The target is guanylate kinase from a candidate division TA06 bacterium, and the sequence here may be just one domain of it. The binding site is a mostly helical surface where nonpolar side chains lie among charged ones, with some strand and loop residues alongside.

Target sequence: MAKRTKLAELAKKEVKVAFPIVVTAPSGTGKTSICRAVAKELKDVNYSVSVTTRSPRKGEKNGKDYIFVDEKRFRQLAAAGELVEWAVVYGSHYGTPKKMLEENLGKGRCVILALDHNGGESIKKNYSGTVLVYLLPPSMTELRRRLSGRDTDPSSSVQMRLRSARKELLHAKKYDYLVVNKKLSDTVGTLKAIIAAESHRRERYGQIEFQ

Starting design, a 67-residue minibinder: LDALEEYAFMFLVEMTFGGDPEFAEHVRRGGYSVASYRRFLEEHAENPDARALLAFLEELERAAAAR

Predicted starting complex, target first:
């Protein structure tokens, strides 16, 4: 009787730390769509909505697509330490809200983020339990199709691209998982499996005492 | 080379020479591989960009051999 009750109480008091999942991918891979699909299918995983200084596009909703702020407010957030990481992309600022991230983690909810390697490194530095996932395109032919004329700067020098590639390789070697992105549904399924497995790592359960 | 190193090399070659008809024909004949792209770069070594990309590939290969 008492021994079964203790085991039931221990199972109920199972303590685990939720964690961030960062998905990094080459431009044109659709990492945002993949991350949103994962969050839609898993009730204990929320998508991180970025803060941005760009103007809303037609149909975008504040708080859903982005948290839209002006540059003054963005600088205030950055200076106050309210952003875990931020960057300038095409003249607009983008940042990850610290409050939302930590509130979800404190409630036992994982947070999935679509970030470049710099952002991923920043999340990992601030939250050691972070899981880093790198998405690869299925082939060079598919990559060429995704990048044709839109997502690259063909005028940038080879030396600038080489410098960036060396840095990318150094950071990518710190990634926990590589996932080939063929079909959206398959990639989403693989990410869900990774999250499920990572949720069961022993270190996320705190101390377990046996008497 | 691991998959990330091969990807990075081939991506940079595509970014540099992807619009070049000679590269397109070379790839059509020889395929999408590190070996094929290396051969193209070696055949065009007068081009400073081709030399830079060859040097990068050699750098990756030395790092891989040291592992």
């Amino acid at each position: 009787m008492a021994k079964r009750t203790k085991l039931a109480e221990l199972a109920k008091k199972e303590v685990k730390v939720a964690f961030p999942i960062v998905v990094t991918a080459p431009s044109g891979t659709g990492k945002t769509s993949i991350c949103r699909a994962v969050a839609k299918e898993l009730k204990d995983v929320n998508y991180s909505v970025s803060v941005t200084t760009r103007s809303p596009r037609k149909g975008e909703k504040n708080g859903k697509d982005y948290i839209f702020v002006d540059e003054k407010r963005f600088r205030q957030l950055a200076a106050a330490g309210e952003l875990v990481e931020w960057a300038v992309v095409y003249g607009s600022h983008y940042g990850t809200p610290k409050k939302m991230l930590e509130e979800n983690l404190g409630k036992g909810r994982c947070v999935i983020l679509a970030l470049d390697h710099n952002g991923g490194e920043s999340i990992k530095k601030n939250y050691s339990g972070t899981v880093l996932v790198y998405l690869l395109p299925p082939s060079m032919t598919e990559l060429r199709r995704r990048l044709s004329g839109r997502d690259t700067d063909p005028s940038s020098s080879v030396q600038m691209r080489l410098r960036s590639a060396r840095k990318e390789l150094l950071h990518a070697k710190k990634y926990d998982y590589l996932v080939v992105n063929k079909k959206l549904s398959d990639t989403v399924g693989t990410l869900k499996a990774i999250i499920a497995a990572e949720s069961h790592r022993r270190e996320r359960y705190g101390q377990i005492e046996f008497q | 080379l691991d998959a990330l190193e091969e990807y990075a090399f081939m991506f940079l070659v595509e970014m540099t020479f992807g619009g070049d008809p000679e590269f397109a024909e070379h790839v059509r004949r020889g395929g999408y591989s590190v070996a094929s792209y290396r051969r193209f770069l070696e055949e065009h070594a007068e081009n400073p960009d081709a030399r830079a990309l060859l040097a990068f590939l050699e750098e990756l290969e030395r790092a891989a051999a040291a592992r």

The binder meets this site mainly through helices 1 and 4. Each candidate is made from the working design, meaning the best so far, and compared with it. All structures and effects on binding below come from computation, not experiment.

The first candidate combines L4F and L60F. The binder's L4, in helix 1, rests against the target's Y134, A172 and L178, while L60, in helix 4, only grazes the target's L169. Placed in the working design, the pair shifts predicted binding unfavorably. No reliable bound arrangement emerges. The rings may be too bulky, but neither change can be blamed individually.

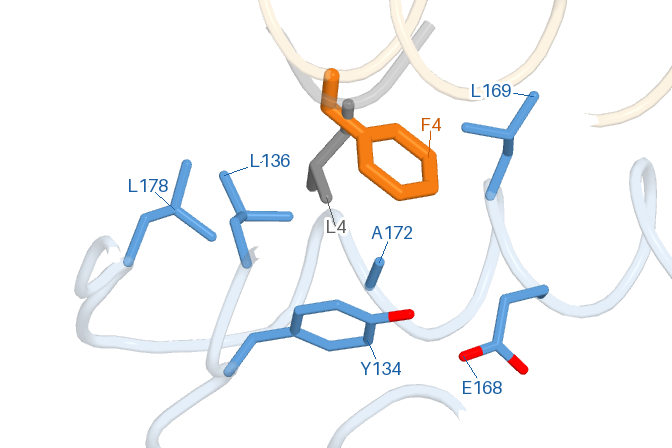
L4F overlaid on the working design's pose near Y134, A172 and L178, with the old side chain gray, the new one orange and target residues blue. Dashes in these pictures mark polar contacts in a single prediction; the discussion ignores those that don't recur across predictions.

At the same two leucines, L4V with L60M shortens the side chain facing the target's Y134 and makes the one near L169 more flexible. This seems to diminish modelled affinity, and the binder's placement is again uncertain. Valine may not reach across the nonpolar patch, though L60M could also be responsible.

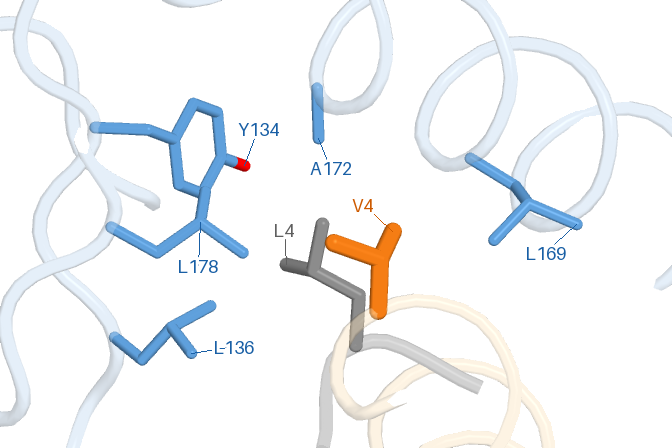
L4V beside the target's Y134, A172 and L178.

E59I replaces a helix 4 glutamate that lies against the target's R166 and forms a salt bridge with it. With this change, the binder is predicted to bind less strongly, and it has no dependable pose. Isoleucine cannot pair with arginine's positive charge, so losing the bridge is the likely cause.

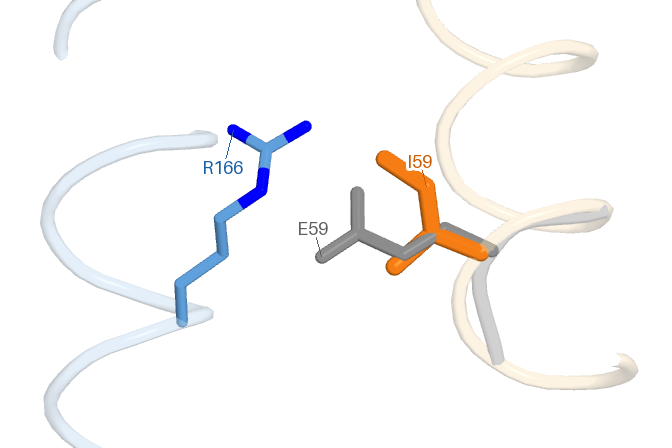
E59I overlaid on the working design's pose, next to the target's R166.

Next come T16D and E59Y together. T16, in helix 1, touches the target's V158 and hydrogen bonds to R161, while E59 pairs with R166. This form of the binder is expected to grip less tightly, and the model cannot place it with confidence. Aspartate lacks threonine's methyl group and tyrosine lacks glutamate's charge, so either could matter.

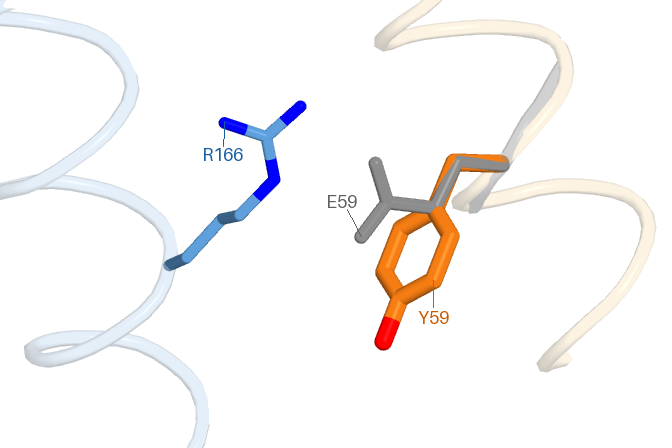
E59Y overlaid on the working design's pose, with the target's R166.

L4M with L60F returns to the leucine on the target's Y134, A172 and L178 and the one skimming L169. In silico, affinity declines relative to the working design, with no trustworthy pose. Phenylalanine, valine and methionine may all fit position 4 less well than leucine, but each has come with a change at 60, so that remains an inference.

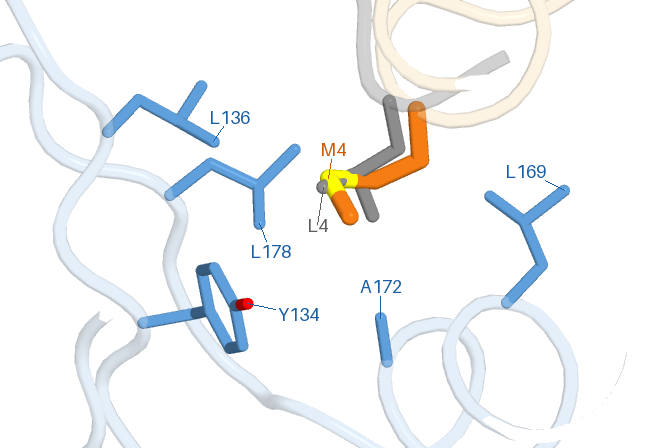
L4M among the target's Y134, A172 and L178.

M10A trims a helix 1 methionine that leans on the target's M140. Predicted affinity is about the same as the working design's, and the change is not kept. Alanine still touches M140, although the binder's E14 no longer does. The long side chain apparently adds little here.

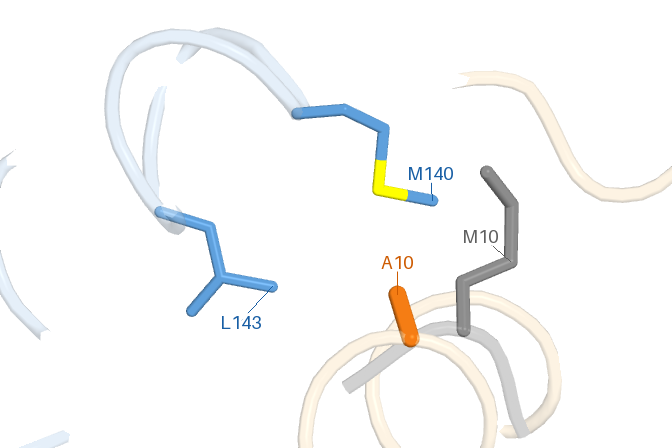
M10A with the target's M140 and L143.

R67E reverses the charge of the binder's C-terminal residue, which sits near the target's similarly positive K173. In the working design, it leaves computed binding roughly where it was, so R67 stays. The glutamate makes no lasting target contact. A mobile, solvent-exposed chain end probably feels little repulsion in the first place.

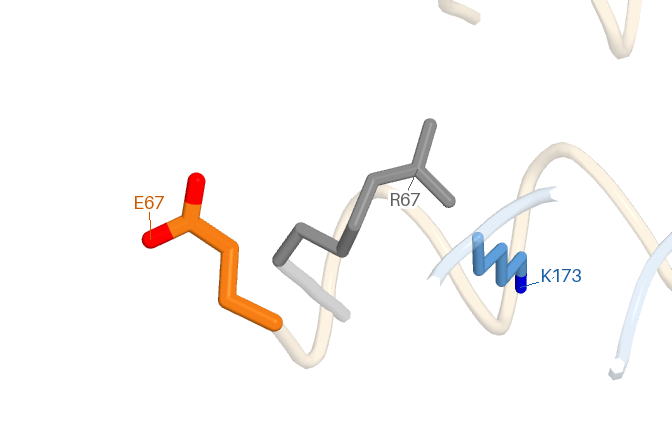
R67E and the target's K173.

E59Y is now tried alone, replacing the glutamate that bridges to the target's R166. It seems to diminish predicted affinity and leaves the pose unresolved. Both neutral replacements at 59 fare poorly, which suggests that the negative charge matters. It also means the earlier pairing says little about T16D.

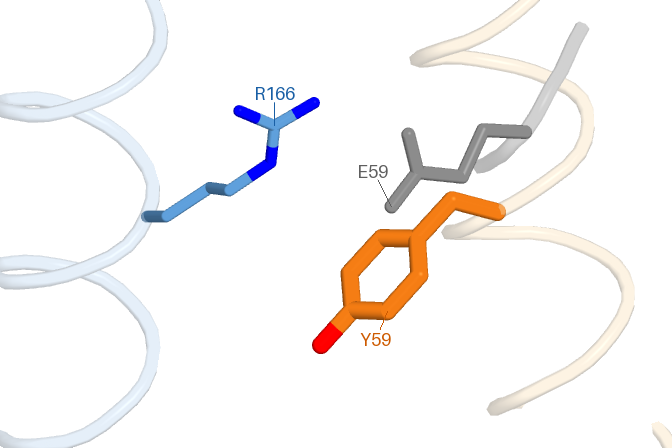
E59Y beside the target's R166.

A8F and M15R both fall in helix 1, where A8 touches the target's L169 and M15 lies against T152 and R161. With both changes, the binder is predicted to bind far more strongly, and this becomes the working design. F8 spreads over A165, E168 and L169. R15 contacts L147 and R161, despite sharing the latter's charge, and the binder's L4 and E5 gain packing against K173. The ring plausibly fills space that alanine left empty, while arginine's long stem can supply nonpolar contact. Neither change is tested alone, so the credit belongs to the pair.

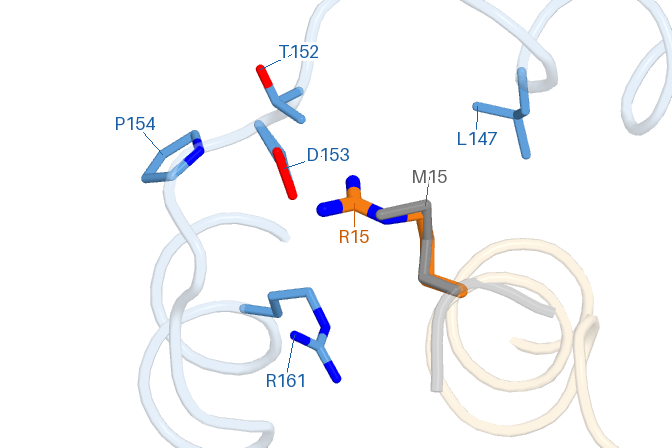
M15R with the target's L147, T152 and R161.

F11Q puts a polar side chain in place of a helix 1 ring that sits on the target's L143 and L147. The F11Q form grips more tightly in the model and is carried forward. Q11 only brushes L143, and the close approach of like charges between the binder's R15 and the target's R161 disappears. Removing the ring may let R15 settle more comfortably, which would outweigh the lost packing.

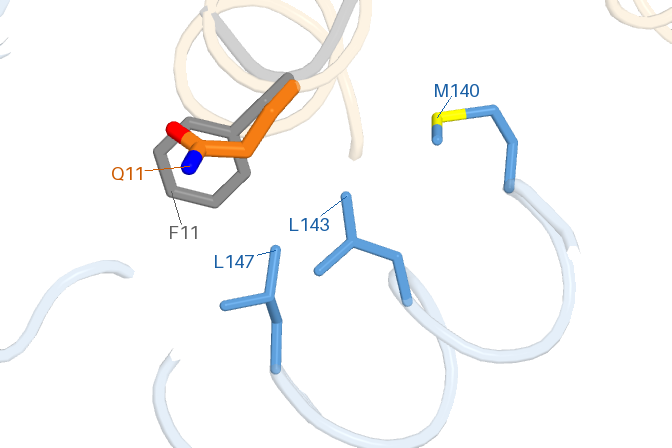
F11Q facing the target's M140, L143 and L147.

The next candidate pairs Y7E with A52L. Y7, in helix 1, covers the target's P26, L136 and P137, and A52, in helix 4, lightly touches V158, Q159 and L162. In silico, affinity falls far below the working design's. E7 keeps L136 and P137 and gains a salt bridge to R144, but loses P26, while L52 presses on V158 and Q159. The binder shifts, separating its R15 from the target's L147 and its Y32 from M140. Burying a charge on a nonpolar patch, or wedging in a larger residue at 52, could each cost more than the new bridge returns.

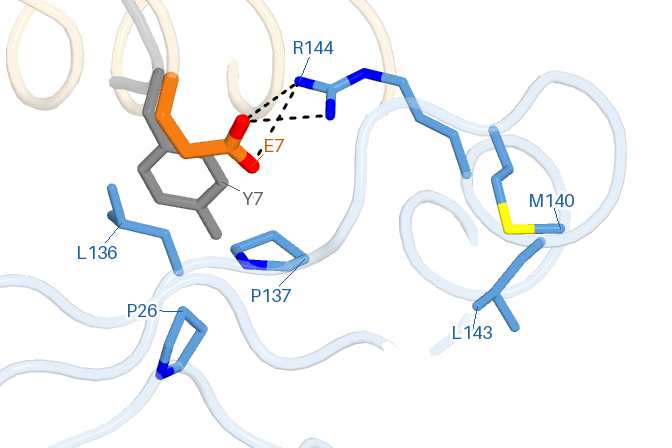
Y7E with the target's P26, L136, P137 and R144.

L12V shortens a helix 1 leucine lying against the target's R161 and A165. Computed affinity appears about the same, and L12 is retained. Valine contacts L162 instead, so one nonpolar contact seems to substitute for another.

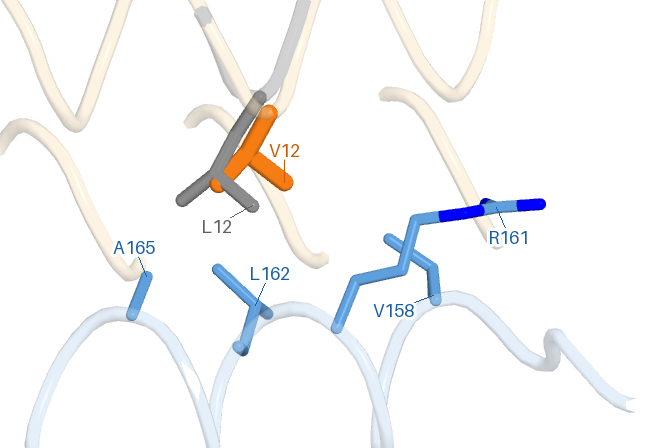
L12V near the target's R161, L162 and A165.

L4F comes back with D49G. L4 still sits on the target's Y134, A172 and L178, and D49, in helix 4, touches V158. Put into the working design, these shift predicted binding very unfavorably, and no credible pose is found. Position 4 is again implicated, this time with L60 intact, but glycine could also loosen helix 4 while giving up the V158 contact.

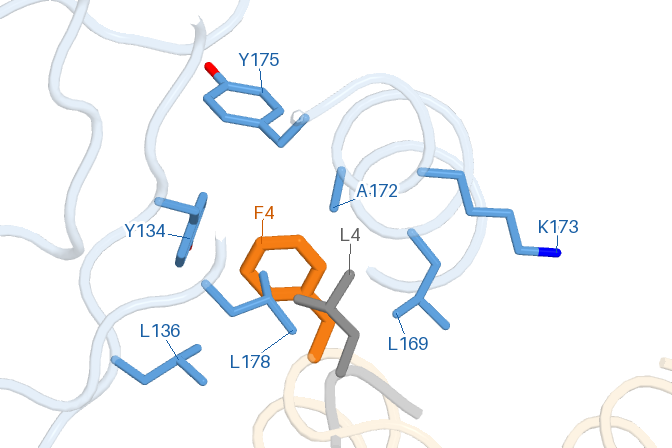
L4F among the target's Y134, A172, K173 and L178.

E5K and L53Q alter both main helices. E5 lies on the target's L169 and K173 and forms a salt bridge with that lysine, while L53 contacts V158. The combination seems to diminish modelled affinity sharply, leaving the bound arrangement in doubt. Lysine would turn an attraction into a repulsion, and glutamine would put a polar group against valine. Their separate costs are unknown.

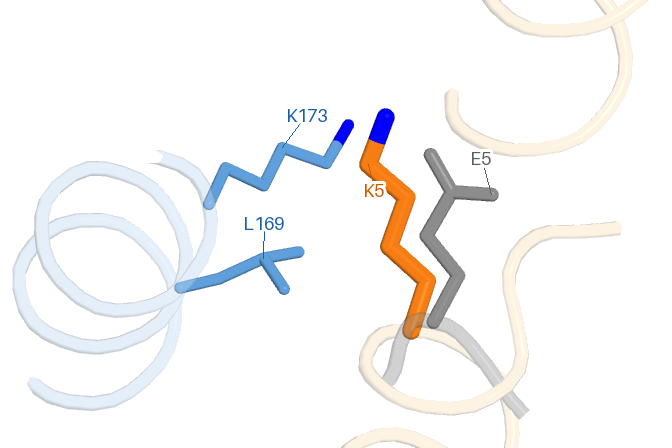
E5K overlaid on the working design's pose, by the target's L169 and K173.

A24R and Y32A lie outside those helices. A24, in helix 2, has no regular target contact, whereas the loop residue Y32 now lies against the target's M140, T141 and R144 and hydrogen bonds to R144. With these changes the binder is expected to bind more strongly, and the candidate becomes the working design. A32 keeps only M140, and R24 just skims R144. The contacts don't explain the gain, and it can't be assigned to either change.

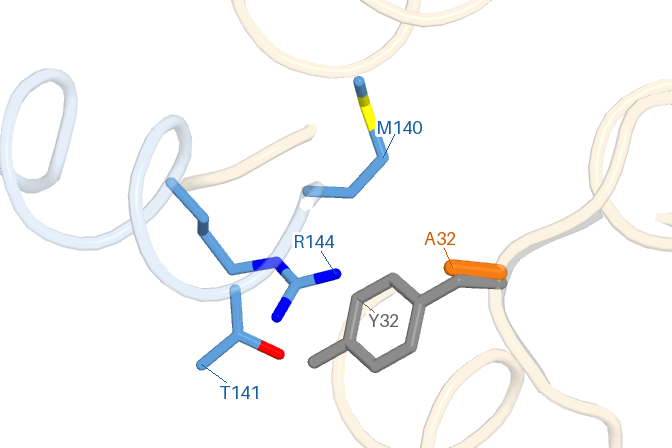
Y32A with the target's M140, T141 and R144.

F23I changes a helix 2 residue with no persistent target contact. This form is predicted to grip far less tightly and is dropped. I23 stays off the target too, yet contacts move elsewhere. The binder's Y7 gains L143, while F8 loses Y134, R15 loses L147 and A32 loses M140. F23 probably supports the binder's own fold, holding the interface residues in position.

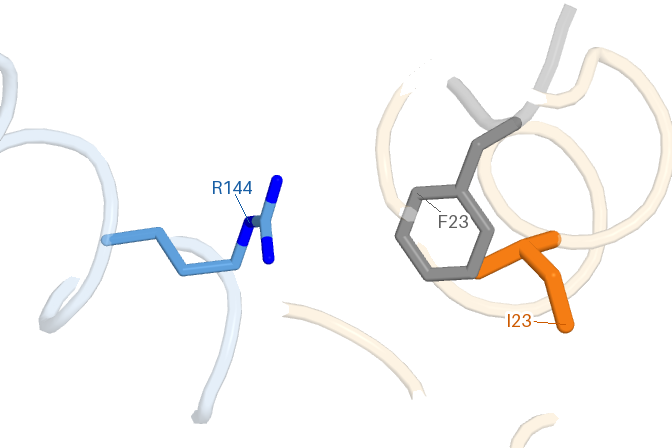
F23I with the target's R144.

The best design overall carries A8F, F11Q, M15R, A24R and Y32A. It has a confidently modelled interface and is predicted to bind far better than the starting design.

Final sequence: LDALEEYFFMQLVERTFGGDPEFREHVRRGGASVASYRRFLEEHAENPDARALLAFLEELERAAAAR

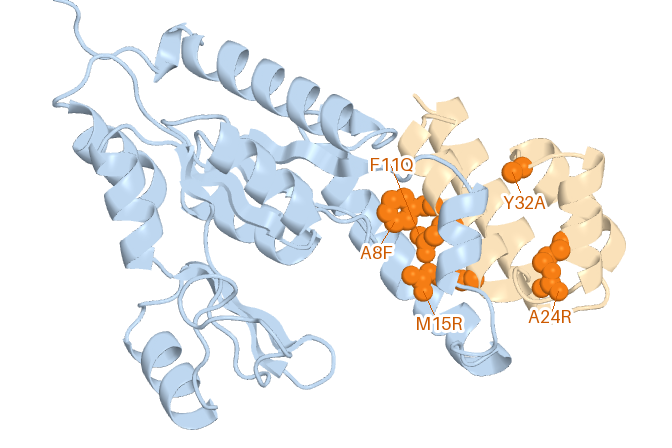
The whole final complex, with the target pale blue, the binder pale orange and side chains that differ from the start shown as orange spheres.

For this target, the predictions favor a helix 1 that covers the nonpolar surface. That means leucine at 4 against the target's Y134, A172 and L178, tyrosine at 7 over P26, L136 and P137, and phenylalanine at 8 across Y134, A165 and L169, with arginine at 15 reaching L147. The evidence for each comes from paired changes. In that setting, glutamine is preferred to phenylalanine at 11, while positions 10 and 12 tolerate smaller nonpolar residues and 67 tolerates either charge.

Around this core, the favored design meets the target's positive residues with glutamates: E5 to K173, E14 to R144 and, best supported, E59 to R166. The binder's T16 hydrogen bonds to R161 and joins D49 on V158, while F56 covers L162 and R166. The R24 and A32 pair is favored too, for unclear reasons.

The predictions argue against neutral residues at 59 and against replacing F23 with isoleucine, even though it stays off the target. More tentatively, avoid swapping L4, putting a positive charge at 5, or trading the ring at 7 for a salt bridge.